# Design review: a nanobody against a Lactobacillaceae N-acetyltransferase

Target N-acetyltransferase: MLFKYKNDYEKIAMGFLSFIPDLKEVSHVQSELAFYNQDDQHVLYLWQNDEGDFAGVVGVEIGTDFILVRHMSLSPAERTDTNLFRILNELAALYPDNRVMGSLDTAPLIAKWEQQQTKEMD

Starting nanobody, numbered sequentially rather than by an antibody scheme: EVQLLESGGGLVQPGGSLRLSCAASGFSLSEYLMSWVRQAPGKGPEWVSGINGSRDITYYARSVKGRFTISRDNSKNTLYLQMNSLRAEDTAVYYCARLSEYDRGYSTELKFDYRGQGTLVTVSS

The predicted pose of the binder on its target:
């Protein structure tokens, strides 16, 4: 289940973002969190698993007809295709009029998710 | 030359405790995401715990959360895993590993640049 980031989640969100190589430095993570707080077009979500634990983050940019997945970072124990596709399905449900798309870093994940949806129609 | 040397494994009764150590050389632990990974007999590797470049941010697999504590001592360049309330299911070879810089935060197959030879933990009555 996706929950919109709030400042009281800062430490948890920093932890998940720090898995991303460009964000392993504390100052870089702080700048990225500020980027997600600057307007309504850049949104960070925390992902809560079925046990009620926050187990990941997903950062998006909201366009007119698209949702760009800028960051996807999960606890290593939660990194399964099932969980990743579930998060993307939940994101798509939040923005039913927008196409979910990937950045350079997340495009392989989005492509895999789209392929799985096609296979499920067979 | 990068080296990781695990120690502290052994035989322990259920409910017991052990502390594993990993002495690192050739790099600073504070600059990398470090992990403990275990491999039980006849099973694939399982990520157990991780620590980023700050001691304040640690991560645990659900199976060990609340029982295991990862830490590091930067003055000794040594990573630790304190294991409490040990169970038979914790029996495995435990490896200290450095997470690859090519991880994008969502890789289902974790890649490690380096790992040690491992230390055996056996939990048996």
């Amino acid at each position: 289940m996706l929950f919109k980031y709030k400042n009281d989640y800062e430490k948890i969100a920093m932890g998940f973002l720090s898995f991303i190589p460009d964000l392993k430095e504390v100052s870089h993570v702080q700048s990225e969190l500020a980027f997600y707080n600057q307007d309504d077009q850049h949104v960070l979500y925390l992902w809560q698993n079925d046990e009620g634990d926050f187990a990941g983050v997903v950062g998006v940019e909201i366009g007119t007809d698209f949702i760009l997945v800028r960051h996807m970072s999960l606890s290593p124990a939660e990194r399964t295709d099932t969980n990743l596709f579930r998060i993307l399905n939940e994101l798509a449900a939040l923005y039913p009029d927008n196409r979910v798309m990937g950045s350079l870093d997340t495009a392989p994940l989005i492509a895999k998710w789209e392929q799985q949806q096609t296979k499920e129609m067979d | 030359e990068v080296q990781l040397l695990e120690s502290g494994g052994g035989l322990v009764q259920p409910g017991g405790s052990l502390r594993l150590s990993c002495a690192a050389s050739g790099f600073s632990l504070s600059e990398y995401l470090m992990s403990w990974v275990r491999q039980a007999p006849g099973k694939g590797p399982e990520w157990v715990s991780g620590i980023n470049g700050s001691r304040d941010i640690t991560y645990y697999a659900r199976s060990v959360k609340g029982r295991f504590t990862i830490s590091r001592d930067n003055s000794k360049n040594t990573l630790y895993l304190q294991m409490n309330s040990l169970r038979a299911e914790d029996t495995a070879v435990y490896y200290c590993a450095r997470l690859s810089e090519y991880d994008r935060g969502y890789s289902t197959e974790l890649k490690f640049d380096y790992r040690g030879q491992g230390t055996l933990v056996t939990v048996s009555s």

Every structure and binding effect described here is computed rather than measured.

## Design 1: I57T and T108D

I57T with T108D leaves the nanobody a weaker predicted binder than the starting design, which serves as the baseline. In the baseline, I57 in CDR2 rests against target G15, and T108 in CDR3 against target R79 and T80. The variant cannot be placed reliably on the target. Lost nonpolar surface or the added charge could be responsible, and neither edit is kept.

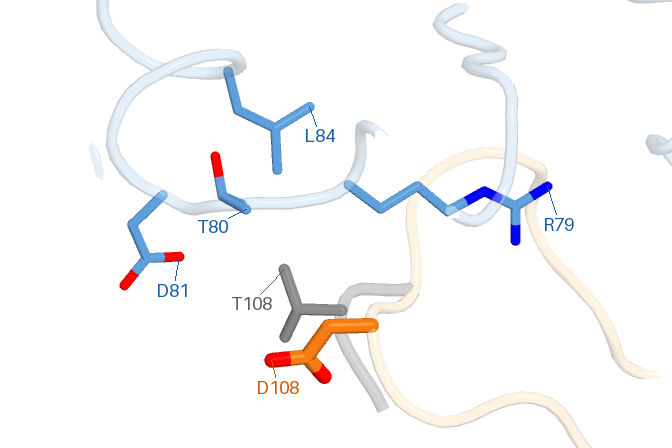
T108D with target R79, T80, D81 and L84, showing the old side chain in gray, the new one in orange and the target residues in blue. Only one of the repeated predictions is pictured each time, with dashes for its possible hydrogen bonds; the description keeps to bonds found in a majority of the models.

## Design 2: G105F

The model suggests that G105F severely hinders recognition of the target. The backbone of G105, in CDR3, hydrogen-bonds to target R79 and to the backbone of target L74. The variant has no dependable pose, but a plausible reading is that this close approach leaves little room for a side chain. Glycine stays.

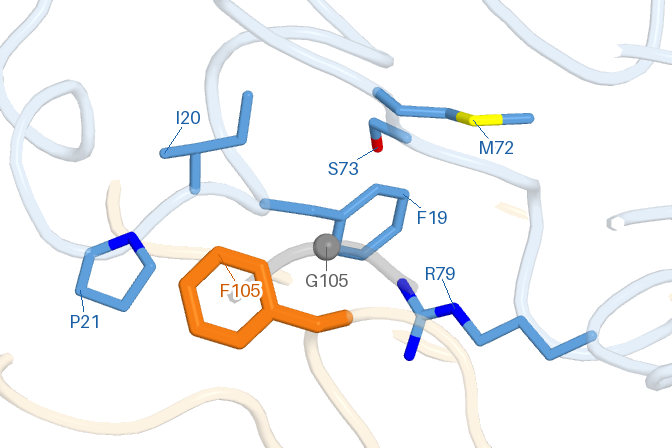
G105F with target F19, I20, P21, M72, S73 and R79.

## Design 3: L33R and Y106Q

The predicted change in binding for L33R with Y106Q is a large decrease. In the baseline, L33 in CDR1 contacts target F19, while Y106 in CDR3 lies against target M72, T106 and L109 and hydrogen-bonds to the backbone of target D105. The new contacts are uncertain. Both edits put strongly polar groups against largely nonpolar surfaces, so either could be costly, and both are dropped.

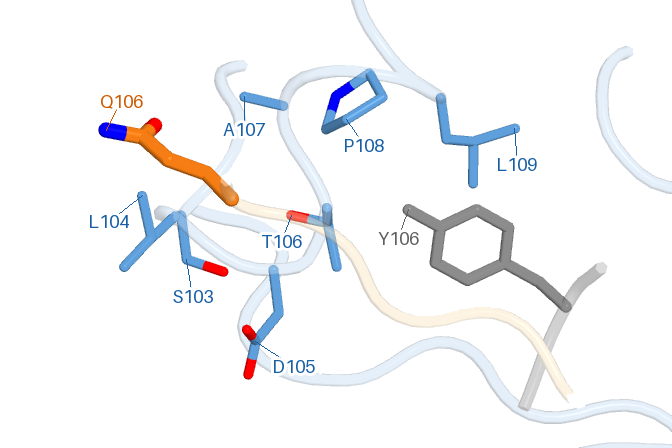
Y106Q laid onto the baseline's pose, with target S103, L104, D105, T106, A107, P108 and L109.

## Design 4: L33W and N52T

The variant with L33W and N52T is predicted to engage the target less strongly than the baseline does. It alters both the contact of L33 with target F19 and the CDR2 residue, N52, that hydrogen-bonds to target S18. No trustworthy pose emerges. Tryptophan may be too bulky, or threonine too short to make the bond. The baseline stands.

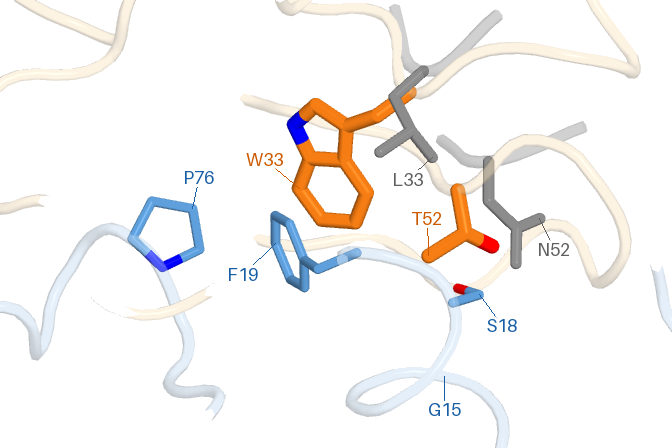
L33W and N52T with target G15, S18, F19 and P76.

## Design 5: G105R

As a variant of the baseline, G105R is a far weaker predicted binder. Its placement is too uncertain to show whether the bonds to target L74 and R79 survive. Flexible, charged arginine fares much like phenylalanine, which suggests a need for glycine's small size or backbone freedom. The edit is set aside.

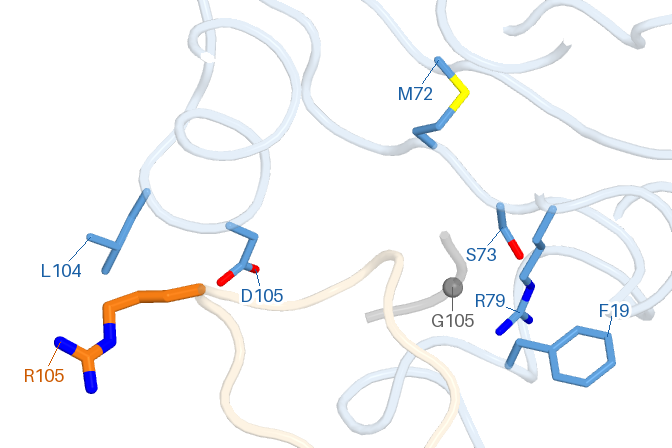
G105R laid onto the baseline's pose, with target F19, M72, S73, R79, L104 and D105.

## Design 6: L33F and I57L

L33F with I57L makes the nanobody a stronger predicted binder. F33 keeps the contact with target F19, now pairing two aromatic rings. In CDR2, L57 lies against target K11, whereas isoleucine meets target G15. Either the ring or leucine's different branching could improve the fit, and the pair does not separate them. Both edits enter the baseline.

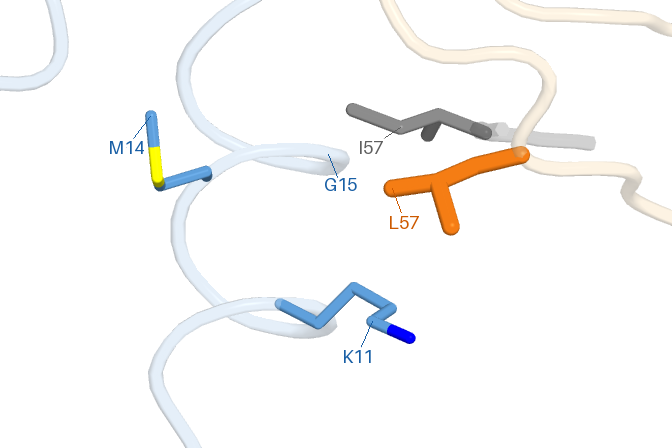
I57L with target K11, M14 and G15.

## Design 7: R104T

The model suggests that R104T enhances recognition of the target. R104, in CDR3, forms a salt bridge with target D105 in the starting design, but in the current baseline it only grazes target I20, M72, D105 and P108. T104 brushes target I20 and M72, so no new contact explains the gain. Shedding a long, poorly engaged side chain may help. R104T is carried forward.

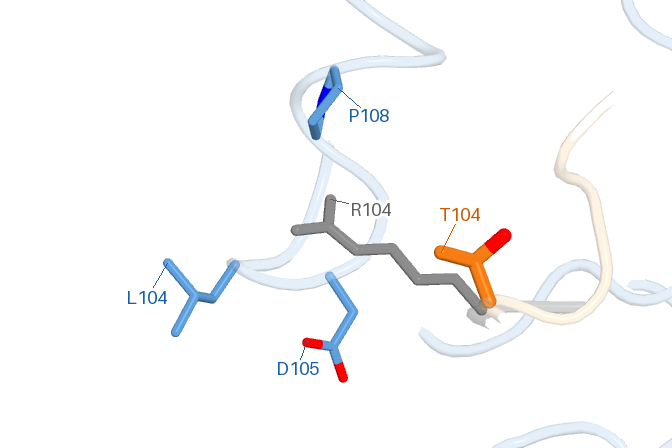
R104T with target L104, D105 and P108.

## Design 8: R55L

For R55L, the computed change in binding is a large increase. Both side chains at this CDR2 position rest on target M14, and the backbone of L55 also hydrogen-bonds to target K11. Leucine probably suits the nonpolar methionine on this helix better than charged arginine does, and it may also relieve repulsion from the target's lysine. R55L joins the baseline.

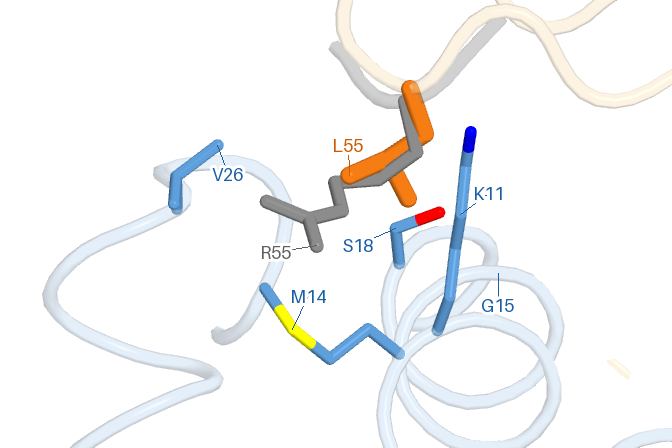
R55L with target K11, M14, G15, S18 and V26.

## Design 9: L55V and T104N

The variant carrying L55V and T104N is expected to engage the target less strongly than the baseline. V55 still meets target M14 but lacks the backbone bond to target K11, while N104, like threonine, only skims the target. Elsewhere, binder N52 gains a hydrogen bond to the backbone of target G15, and binder L57 reaches target I12, without offsetting the loss. Valine's shorter reach may matter, though this pair cannot establish it. Neither edit is kept.

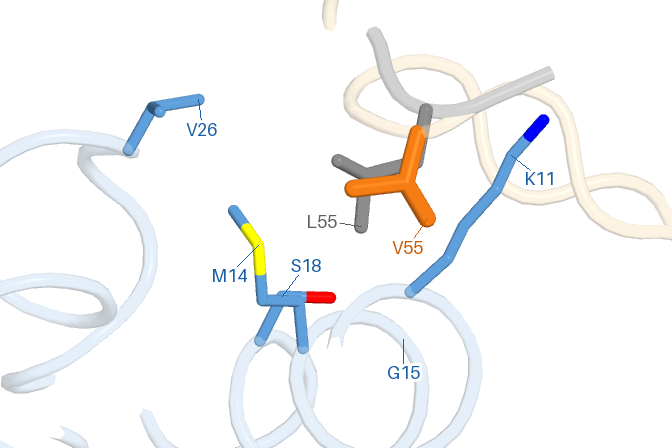
L55V with target K11, M14, G15, S18 and V26.

## Design 10: T104F and G105H

Relative to the baseline, T104F with G105H is a far weaker binder in the model. Binder position 104 remains marginal, with F104 just grazing target R79. G105 makes backbone hydrogen bonds to target S73, L74 and R79, whereas H105 presses against target I20 and S73 and bonds to the backbone of target M72. Binder T108 also gains contact with target D81. Losing glycine's bonds is a likely cause, though T104F may contribute. Both edits are dropped.

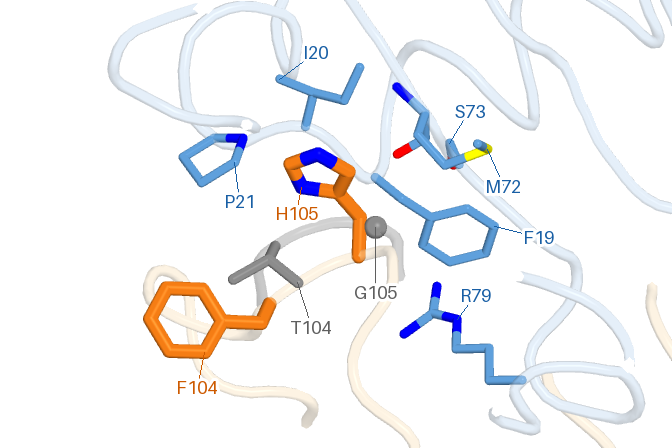
G105H and T104F with target F19, I20, P21, M72, S73 and R79.

## Design 11: S54R and Y102E

S54R with Y102E leaves the nanobody a stronger predicted binder. In CDR2, S54 hardly reaches target V26, whereas the longer R54 hydrogen-bonds to the backbone of target K24. In CDR3, Y102 has no stable target contact and E102 only brushes target P21. The new bond is the more visible explanation, but neither edit is tested alone. Both are carried forward.

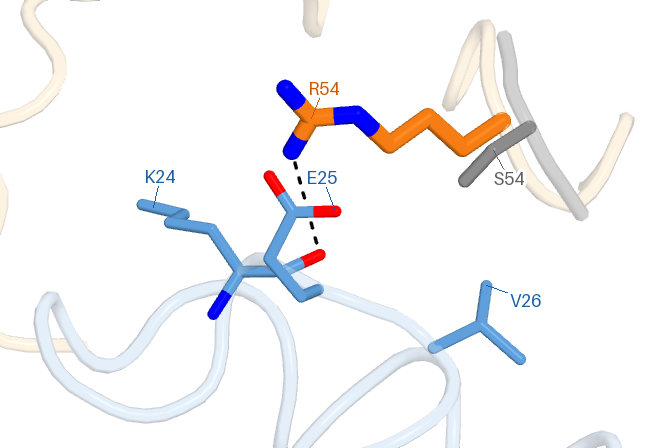
S54R with target K24, E25 and V26.

## Design 12: S107W

The model indicates that S107W hinders recognition of the target. At this CDR3 position, serine and tryptophan both make only glancing contact with target R79, so the contacts do not explain the loss. Serine stays.

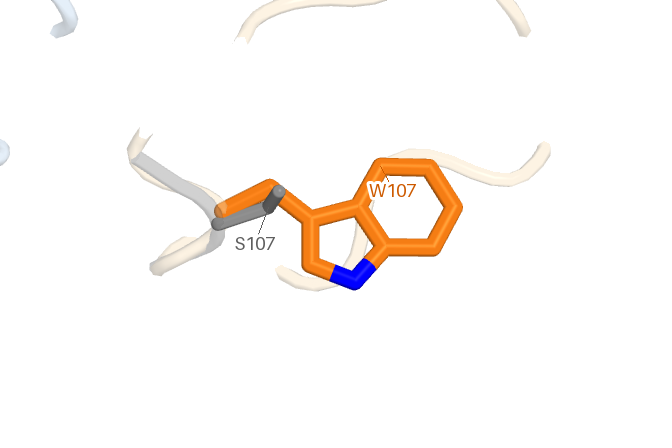
S107W, with no target residue close enough to be drawn.

## Design 13: L55V

The predicted effect of L55V alone is a decrease in binding. In the current baseline L55 rests on target M14, while V55 gives up that contact and makes a backbone hydrogen bond to target K11. Valine thus falls behind with that bond here and without it in design 9, which suggests that leucine's length and shape matter more than the bond. Leucine is retained.

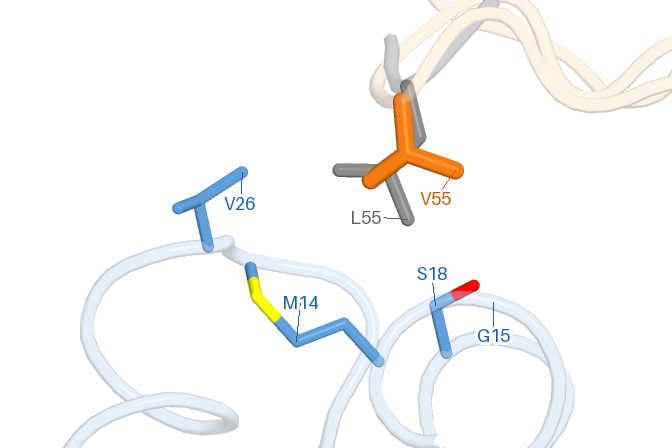
L55V with target M14, G15, S18 and V26.

## Design 14: K111E

The K111E variant is predicted to engage the target about as strongly as the baseline does. Neither side chain at this CDR3 position has a lasting contact with the target, which probably explains why reversing the charge matters so little. The baseline keeps K111.

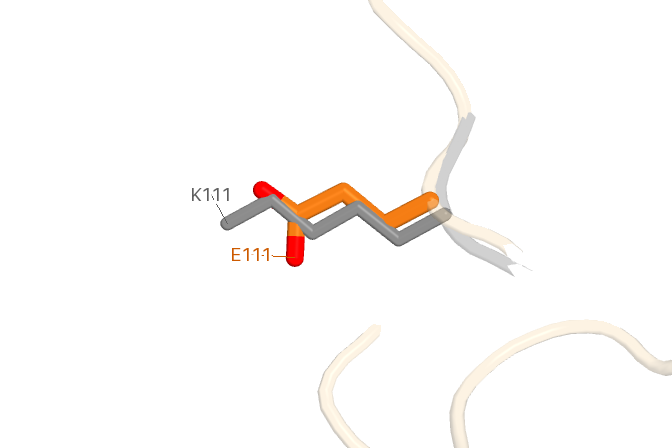
K111E, with no target residue near enough to be shown.

## Design 15: F33Y and S107E

Against the baseline, F33Y with S107E is a far weaker predicted binder. Y33 contacts target F19 and P76 as F33 does, and E107, like serine, scarcely touches target R79. Elsewhere, binder E101 gains contact with target K24, and binder framework residue R62 loses its salt bridge to target D50. The local contacts do not account for so large a drop. Burying a hydroxyl in a nonpolar patch could be costly, as could the added charge. Neither edit is kept.

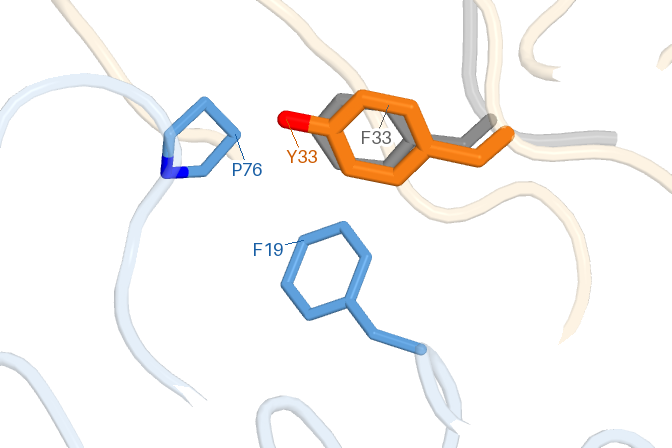
F33Y with target F19 and P76.

## Design 16: G105Q

G105Q leaves the nanobody a far weaker binder in the model. Q105 lies against target F19, I20 and S73 in place of glycine's backbone bonds to target L74 and R79. The losses spread through the binder: Y106 loses its bond to the backbone of target D105, Y59 its contact with target F16, and R62 its salt bridge to target D50, although T108 gains contact with target D81. A side chain here appears to unseat the wider interface. Glycine stays.

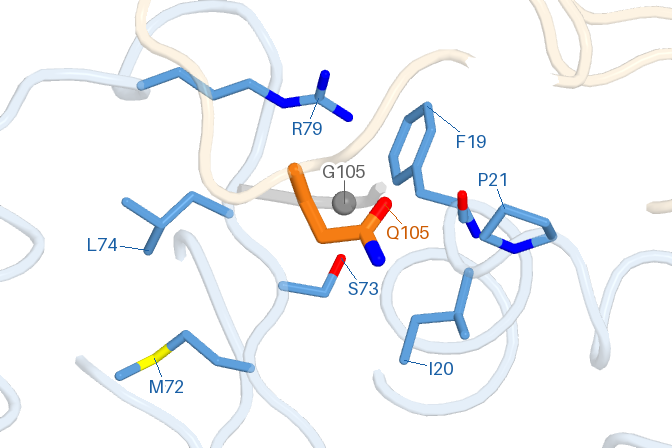
G105Q with target F19, I20, P21, M72, S73, L74 and R79.

## Design 17: L57Q and S107W

The model suggests that L57Q with S107W hinders recognition of the target. Q57 keeps leucine's contact with target K11, and W107, like serine, only grazes target R79, so the contacts offer no explanation. Since S107W is unfavorable alone in design 12, the loss cannot be assigned to L57Q. Both edits are set aside.

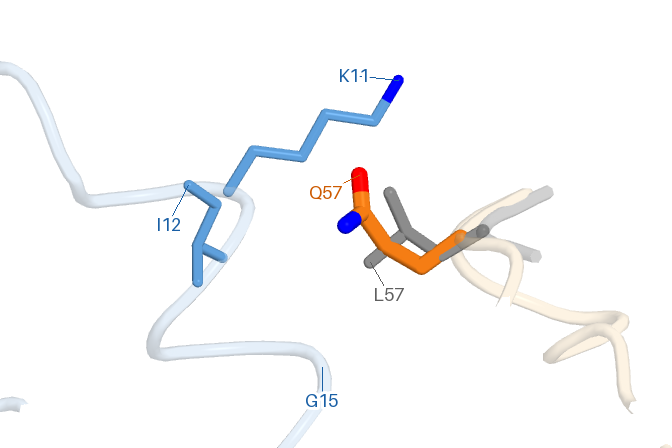
L57Q with target K11, I12 and G15.

## The best design

Design 11 ranks highest in the series. It carries L33F, S54R, R55L, I57L, Y102E and R104T, has a confidently modelled interface, and is predicted to bind far better than the start.

Its sequence: EVQLLESGGGLVQPGGSLRLSCAASGFSLSEYFMSWVRQAPGKGPEWVSGINGRLDLTYYARSVKGRFTISRDNSKNTLYLQMNSLRAEDTAVYYCARLSEEDTGYSTELKFDYRGQGTLVTVSS

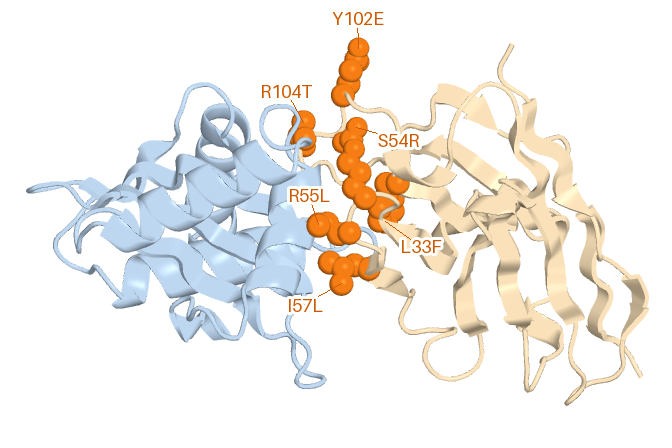
The whole final complex, with the target in pale blue, the binder in pale orange and the side chains that differ from the start as orange spheres.

## What this target wants from a binder

The predictions most clearly favor glycine at binder position 105, where the backbone bonds to target L74 and R79. Every design replacing it falls far behind. Around it in CDR3, acidic D103 pairs with target R79, aromatic Y106 covers target M72 and L109 and bonds to the backbone of target D105, and T108 and L110 both rest against target R79. At binder position 104, threonine is preferred to arginine.

Along the target helix from K11 to F19, the predictions favor nonpolar side chains of suitable shape. Binder L55 on target M14 has the best support, outranking both arginine and valine. Binder F33 on target F19 and P76 and binder L57 on target K11 are favored as a pair. So are binder R54, which reaches the backbone of target K24, and binder E102.

Other contacts in the best design are not tested individually. Binder N52 bonds to target S18, and binder Y59 and L99 meet target F16 and F19 respectively. In the binder's framework, W47 covers target P76 and A77, R62 forms salt bridges with target D50, E51 and E78, and K65 pairs with target D53.

The predictions argue against a side chain at binder position 105, valine or arginine at 55, and tryptophan at 107. Arginine, tryptophan or tyrosine at 33 and glutamine at 106 also warrant caution, although each appears only alongside a second edit.